An arginine-rich protein surface poses an awkward chemical problem: a binder has to accommodate long, flexible, positively charged side chains that are already well solvated, while also fitting the nonpolar groups between them. The site here, formed by strands and loops of a YokE-like PH domain-containing protein from Streptomycetaceae, was a surface of that kind.

Target sequence: MVEPEYDAAGVGIGRMLRSLTRAGHVLVRNGELVLMTSYGSEIDSAPVEDVRISGYGLRDRTVATLRGRSYWLRIGLGHREGLLSALRTARAKSAAERGVLGT

Starting binder, a three-helix miniprotein of 91 residues: HLSKKEREEIVYQIKLPLLKLYREAVNDFVAGKISAEEFVRRAGFLAGIDDAIDEKYGVPPEPPDPPDDPEEAEEEEDFDRAWARAERELQ

Computed backbone of the complex, before any changes:
Amino acid sequence: MVEPEYDAAGVGIGRMLRSLTRAGHVLVRNGELVLMTSYGSEIDSAPVEDVRISGYGLRDRTVATLRGRSYWLRIGLGHREGLLSALRTARAKSAAERGVLGT
Amino acid sequence: HLSKKEREEIVYQIKLPLLKLYREAVNDFVAGKISAEEFVRRAGFLAGIDDAIDEKYGVPPEPPDPPDDPEEAEEEEDFDRAWARAERELQ
């Protein structure tokens, strides 16, 4: 298995008022974003092209939307920048591998 | 000392007002009474309070089964749709 391009641990992950884990993982690997519990069970995953990251107006909270499902992430400020960079890189890599340029 | 079940019930009761405020924010945004920026600000503020309640009461992060209750599923879907619409407006 290829090592992930991004791996953040200790991430709180939830839906509206429904906490799924307090110490989960956010991974970017093989062109996908993957949300995991602390026990390594997958909560959700989506191709990086189908992932949106927002935190507009939020101080230290990030919202990851995977194919229309929104997850509230408590990921820490330093880790948010790394996640955004990893997603940008993964999207560019996926586009290059598909031969899609400039779109 | 409170049992795990008793703590979960207390947290649920404390969060009921937050659920009402989430519903109001979604309804107000869909109705055009507040902007996308204000909706996102309200949702983020409520999420912060929700997080503080979880931290204070130490509710264990057990992964719940997906909800079978149609009302709970519908509320999550309503929020997802409102959030997606707000994101488009803030682009």

All structures and binding outcomes below were computed, not measured. Each trial applied a set of binder mutations to the incumbent, meaning the best design up to that point.

## Trial 1: positions 37 and 65

Histidine in place of Glu37 and glutamate in place of Asp65 made predicted binding essentially no different. Position 37, on helix 2, had no lasting contact with the target in either form. In the loop, Glu65 gained a hydrogen bond from its backbone to target Arg18, without evident benefit. The starting design remained the incumbent.

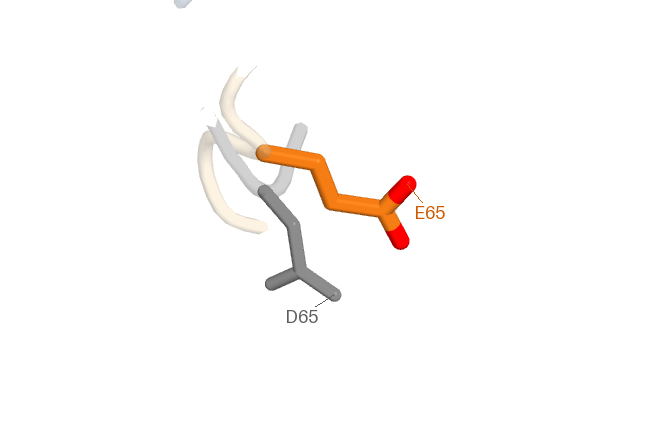
Glutamate (orange) in place of Asp65 (gray), with no target residue, blue in other close-ups, near enough to be drawn. These views use one predicted model apiece and draw its polar contacts as dashes; some don't hold up in repeat predictions, and the text doesn't count them.

## Trial 2: positions 47, 51 and 80

With arginine in place of Ala47, leucine in place of Asp51 and methionine in place of Asp80, predicted affinity was reduced. Ala47 had rested against target Trp72, Asp51 had paired with target Arg61 and Arg74, and Asp80 with target Arg15. The variant could not be placed reliably, but removing acids and adding a cation plausibly suited this basic surface poorly.

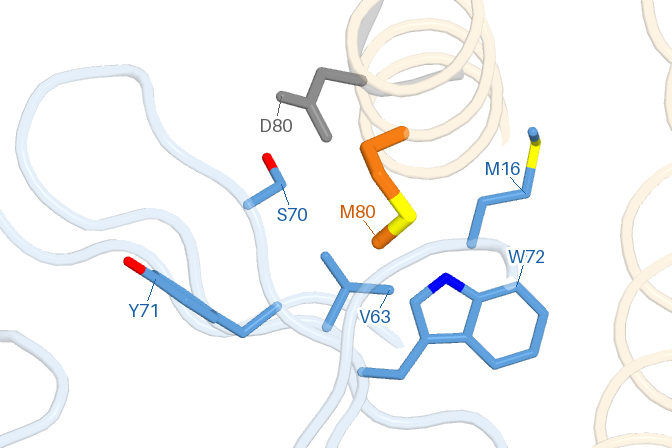
Methionine in place of Asp80, with the old binder overlaid on the new pose, near target Met16, Val63, Ser70, Tyr71 and Trp72.

## Trial 3: positions 50, 63 and 80

Next to the incumbent, a variant with phenylalanine in place of Asp50, isoleucine in place of Pro63 and leucine in place of Asp80 was predicted to bind worse. Asp50 had touched target Leu17, and Pro63 target Thr37. The new pose was uncertain, though leucine could supply neither Asp80's salt bridge nor its hydrogen bond to the backbone of target Ser70.

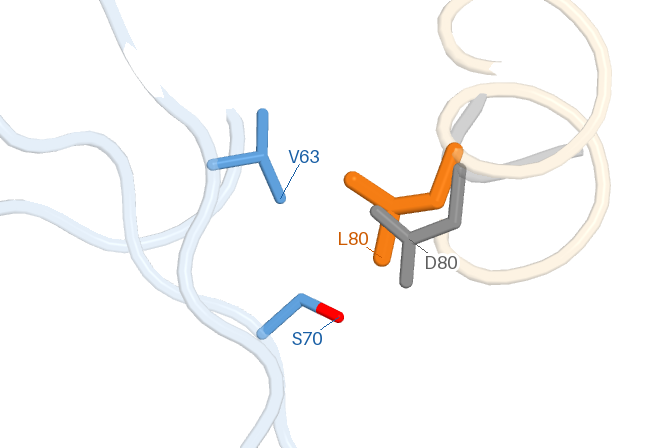
Leucine in place of Asp80, with the old binder overlaid on the new pose, near target Val63 and Ser70.

## Trial 4: positions 18 and 83

Valine in place of both Leu18 and Trp83 made modelled binding weaker. Leu18, on helix 1, had leaned on target Leu17, while Trp83, on helix 3, had covered target Val63 and hydrogen-bonded to target Ser54. No dependable pose emerged. Valine's shorter reach and poor helix propensity could have mattered at either position.

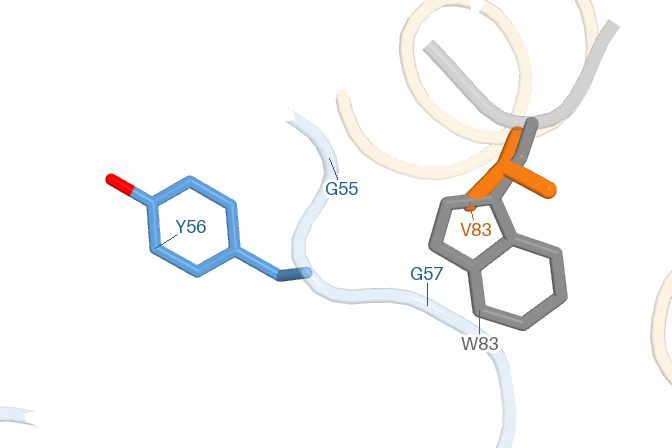
Valine in place of Trp83, with the old binder overlaid on the new pose, near target Gly55, Tyr56 and Gly57.

## Trial 5: positions 50, 83 and 91

Predicted affinity fell with phenylalanine in place of Asp50, isoleucine in place of Trp83 and tryptophan in place of Gln91. The terminal Gln91 had only grazed target Arg52, and the new contacts were too uncertain to read. Losing the indole at 83 was again a suspect, but Phe50 had also appeared in an earlier loss.

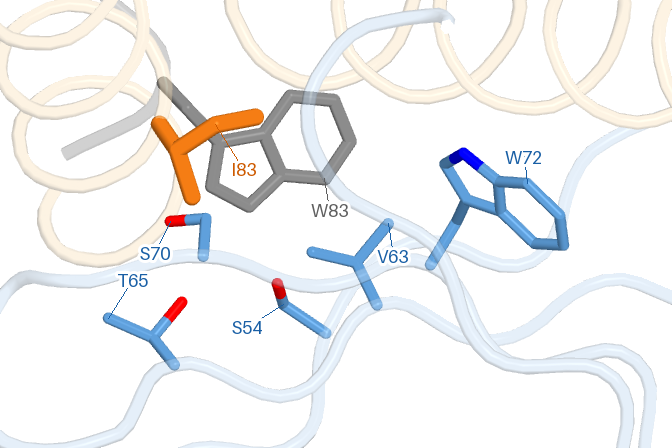
Isoleucine in place of Trp83, near target Ser54, Val63, Thr65, Ser70 and Trp72.

## Trial 6: positions 48 and 67

The variant with tyrosine in place of Gly48 and glutamate in place of Pro67 was predicted to bind about as well as the incumbent. Despite its size, Tyr48 merely brushed target Arg61, as glycine had. Glu67 gave up the loop proline's contact with target Arg18 and formed no steady salt bridge in return.

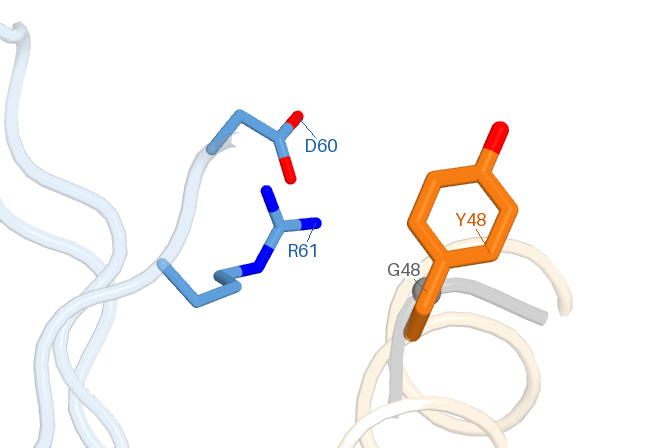
Tyrosine in place of Gly48, near target Asp60 and Arg61.

## Trial 7: positions 50 and 75

Histidine in place of Asp50 and leucine in place of Glu75 made predicted binding stronger. Where Asp50 had simply touched target Leu17, His50 hydrogen-bonded to that residue's backbone and also lay against target Arg18 and Ser19. On helix 3, Leu75 settled against target Met16, a nonpolar side chain that glutamate had scarcely reached. Either mutation could have supplied the gain, and both were carried forward.

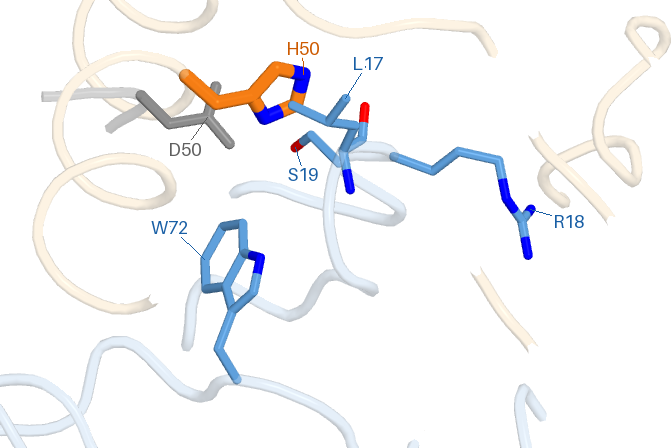
Histidine in place of Asp50, near target Leu17, Arg18, Ser19 and Trp72.

## Trial 8: positions 22 and 64

With methionine in place of Tyr22 and aspartate in place of Pro64, predicted affinity improved greatly. Binder Met22 stayed against target Met16 and Leu17, although tyrosine's hydrogen bond to the target backbone disappeared. Asp64 lost the proline's contact with target Leu20.

Those local changes did not explain the gain. Elsewhere, however, binder Asp54 acquired a salt bridge and a backbone hydrogen bond to target Arg22, suggesting that the binder had settled differently. Both mutations entered the incumbent.

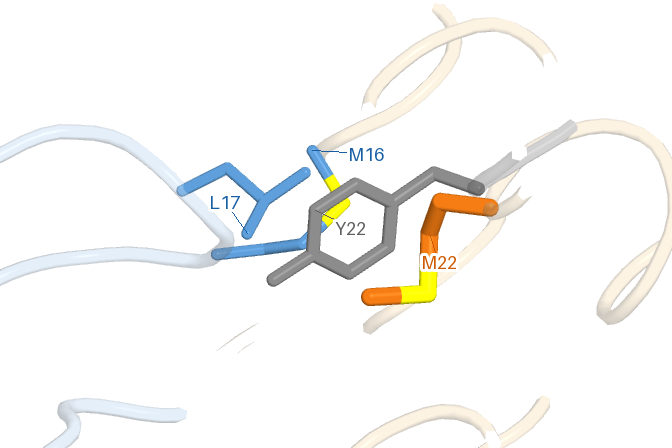
Methionine in place of Tyr22, near target Met16 and Leu17.

## Trial 9: positions 30 and 44

Compared with the incumbent, the variant with glutamine in place of Val30 and phenylalanine in place of Gly44 was expected to bind worse. Position 30 stayed out of contact. Phe44, on helix 2, reached target Tyr56, Gly57, Val63 and Trp72, but binder Lys15 lost its hydrogen bond to target Leu17, and binder Asp54 its salt bridge. The ring may have acted as a wedge where glycine had allowed a close approach.

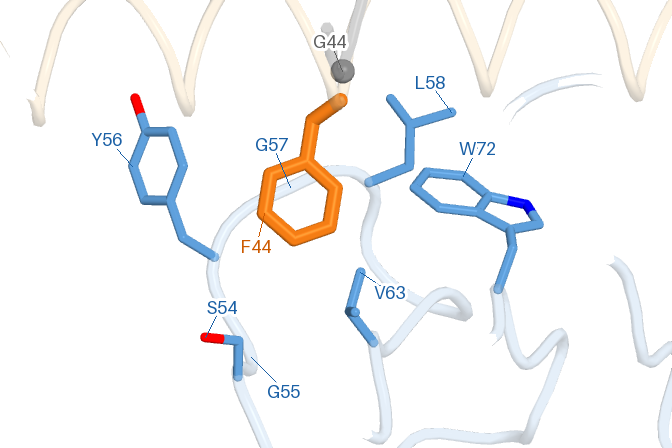
Phenylalanine in place of Gly44, near target Tyr56, Gly57, Leu58, Val63 and Trp72.

## Trial 10: positions 15, 19 and 72

Serine in place of Lys15, tyrosine in place of Leu19 and arginine in place of Glu72 made no real difference to computed binding. Ser15 let go of target Leu17, while Tyr19, a turn along helix 1, took over hydrogen bonding to that residue's backbone and added contact with target Met16. The effects may have cancelled. Arg72 found no steady partner, and none of these mutations was kept.

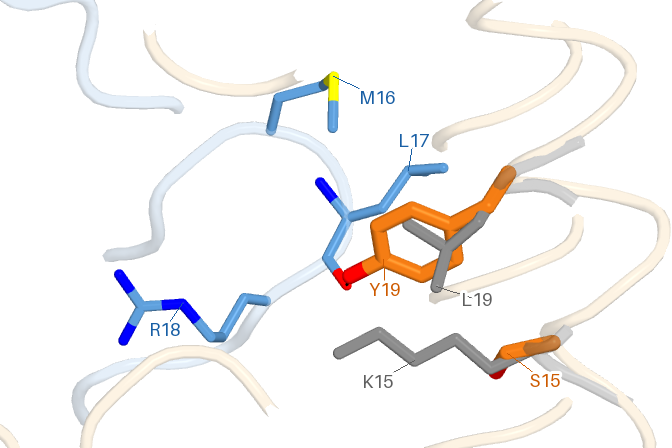
Tyrosine in place of Leu19 and serine in place of Lys15, near target Met16, Leu17 and Arg18.

## Trial 11: positions 54 and 65

Predicted affinity was about unchanged with leucine in place of Asp54 and glycine in place of Asp65. Leu54 surrendered the bonds to target Arg22, while Gly65 retained a backbone hydrogen bond to target Arg18. New backbone hydrogen bonds, from binder Glu62 to target Ser19 and from binder Pro63 to target Arg18, perhaps compensated. The incumbent stood.

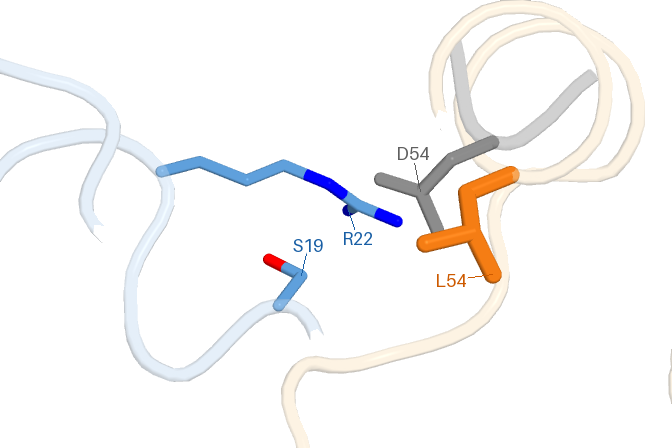
Leucine in place of Asp54, near target Ser19 and Arg22.

## Trial 12: positions 24 and 44

A variant with lysine in place of Glu24 and leucine in place of Gly44 was modelled as binding worse than the incumbent. Position 24 did not engage the target. Leu44 met target Tyr56 and Trp72, but the same Lys15 and Asp54 interactions vanished as with Phe44, and binder Leu75 left target Met16. This repetition supported the inference that bulk at 44 disturbed the wider fit.

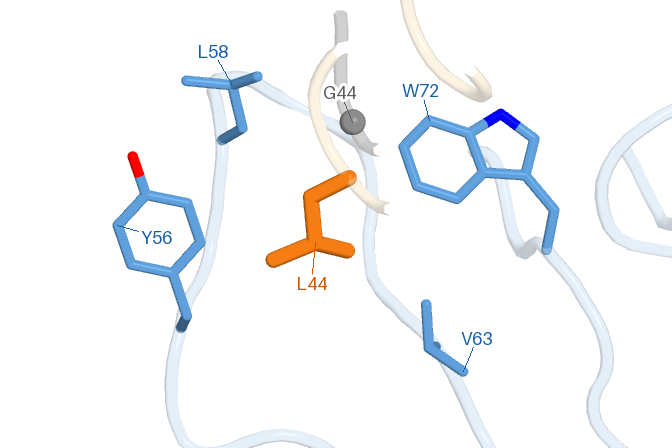
Leucine in place of Gly44, near target Tyr56, Leu58, Val63 and Trp72.

## Trial 13: positions 59, 79 and 87

Serine in place of Val59, leucine in place of Phe79 and tyrosine in place of Glu87 made predicted binding much weaker. Position 59 remained marginal. Leu79 still touched target Met16 but no longer reached target Trp72, and Tyr87 exchanged a salt bridge with target Arg52 for packing against target Ser54 and Tyr56. Binder Lys15, Asp54 and Leu75 also lost interactions. Either helix 3 mutation could plausibly have done the damage.

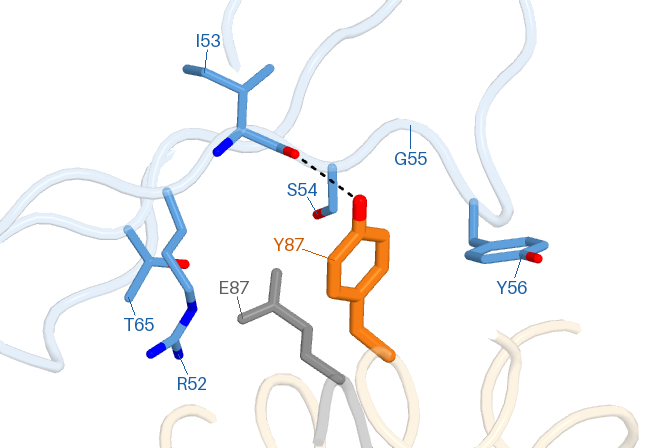
Tyrosine in place of Glu87, near target Arg52, Ser54, Tyr56 and Thr65.

## Trial 14: positions 51, 55 and 87

Computed affinity improved with tyrosine in place of Asp51 and aspartate in place of both Glu55 and Glu87. Tyr51, on helix 2, gave up a salt bridge to target Arg61 but nestled among target Gly14, Arg18, Ser19, Trp72 and Arg74, hydrogen-bonding to the backbones of target Arg15 and Arg18. A ring tipped with a hydroxyl seemed well matched to that mix of flat side chains and exposed backbone.

Asp55 kept the salt bridge to target Arg74 and added target Arg22. Asp87 stayed paired with target Arg52 while its hydrogen bond moved from target Ser54 to Tyr56. All three mutations were carried forward, their separate contributions unresolved.

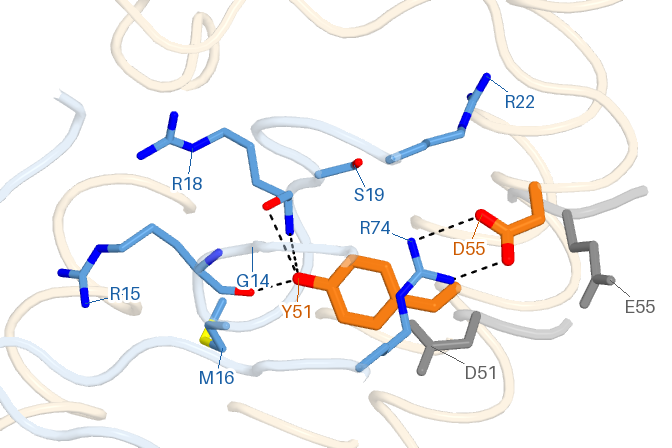
Tyrosine in place of Asp51 and aspartate in place of Glu55, near target Gly14, Arg15, Arg18, Ser19, Arg22 and Arg74.

## Trial 15: positions 67 and 79

Next to the incumbent, the variant with serine in place of Pro67 and valine in place of Phe79 was predicted to bind far worse. Ser67 lost target Arg18, Val79 lost target Trp72, and helix 1 shed contacts with target Met16 and Leu17. Since Pro67 had been replaced without evident cost in trial 6, the missing aromatic ring at 79 was the likelier cause.

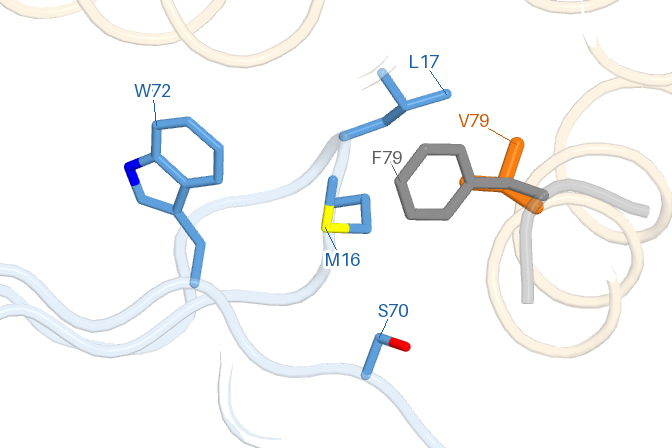
Valine in place of Phe79, near target Met16, Leu17, Ser70 and Trp72.

## Trial 16: positions 18, 40 and 51

Tryptophan in place of Leu18, serine in place of Val40 and threonine in place of Tyr51 made modelled binding much weaker. Position 18 had little contact to lose, whereas Ser40 dropped valine's packing against target Tyr56. Thr51 hydrogen-bonded to target Arg61 but reproduced none of tyrosine's network, which probably accounted for part of the loss. Binder Asp54 also lost its salt bridge.

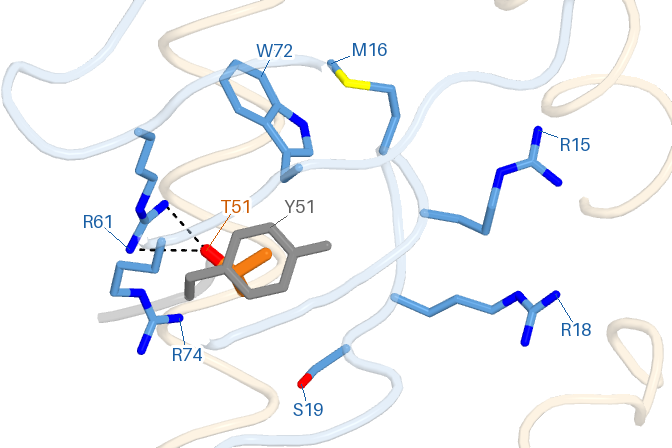
Threonine in place of Tyr51, near target Arg15, Arg18, Ser19, Arg61, Trp72 and Arg74.

## Trial 17: positions 47, 61 and 80

Predicted affinity was sharply reduced with leucine in place of Ala47, alanine in place of Pro61 and glutamate in place of Asp80. Leu47 added contact with target Leu17. Ala61 engaged target Arg18 and Ser19 but abandoned the proline's packing along target Leu20, Thr21 and Arg22. Glu80 retained the salt bridge to target Arg15 yet lost the hydrogen bond to target Ser70, and binder Tyr51's contacts shifted too. With charge conserved, altered shape was the likely problem, though no single mutation could be blamed.

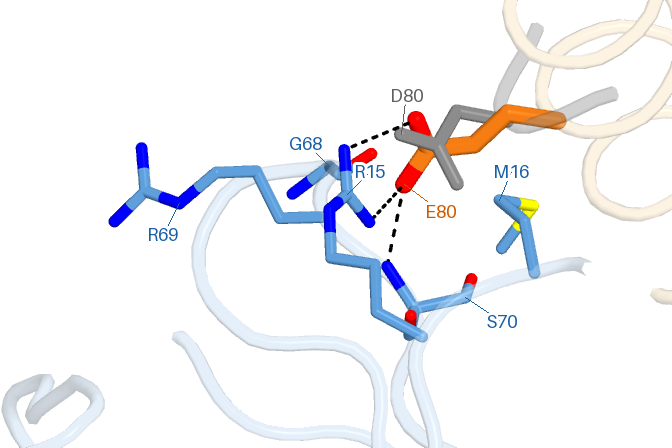
Glutamate in place of Asp80, near target Arg15, Met16, Gly68, Arg69 and Ser70.

## What the predictions favored

The best design overall came from trial 14 and was predicted to bind far better than the start, with a confidently modelled interface. It carried Met22, His50, Tyr51, Asp55, Asp64, Leu75 and Asp87.

Final sequence: HLSKKEREEIVYQIKLPLLKLMREAVNDFVAGKISAEEFVRRAGFLAGIHYAIDDKYGVPPEPDDPPDDPEEAELEEDFDRAWARADRELQ

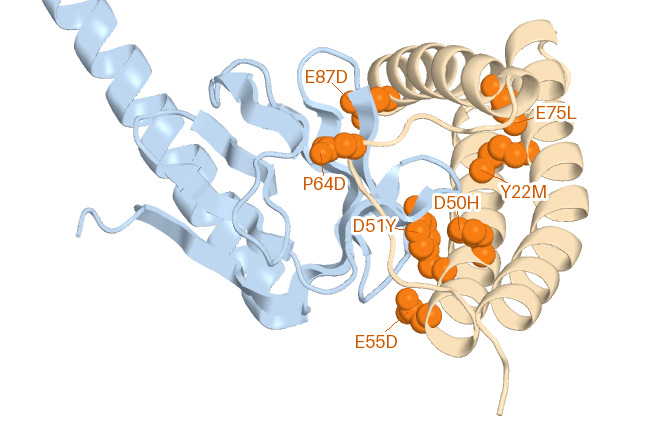
The whole final complex, with the target pale blue, the binder pale orange and side chains that differ from the start as orange spheres.

The predictions favored an aromatic center around target Trp72: binder Tyr51 reaching the target backbone, Phe79 spanning to target Met16, and Trp83 covering target Val63. Beside it, nonpolar binder residues at 19, 22 and 75 covered target Met16 and Leu17, while His50 hydrogen-bonded to the backbone there. Around that center they favored well-placed acids, with binder positions 55, 76, 80 and 87 pairing with target Arg15, Arg18, Arg22, Arg52 and Arg74. The acid at binder position 54 appeared more negotiable.

They disfavored designs with bulk at binder positions 44 or 47, smaller aliphatic residues at 79 or 83, threonine or leucine at 51, or any tested replacement of Asp80. Because mutations always came in groups, these preferences remained inferences, best supported at 44 and 79, where different substitutions produced similar contact losses.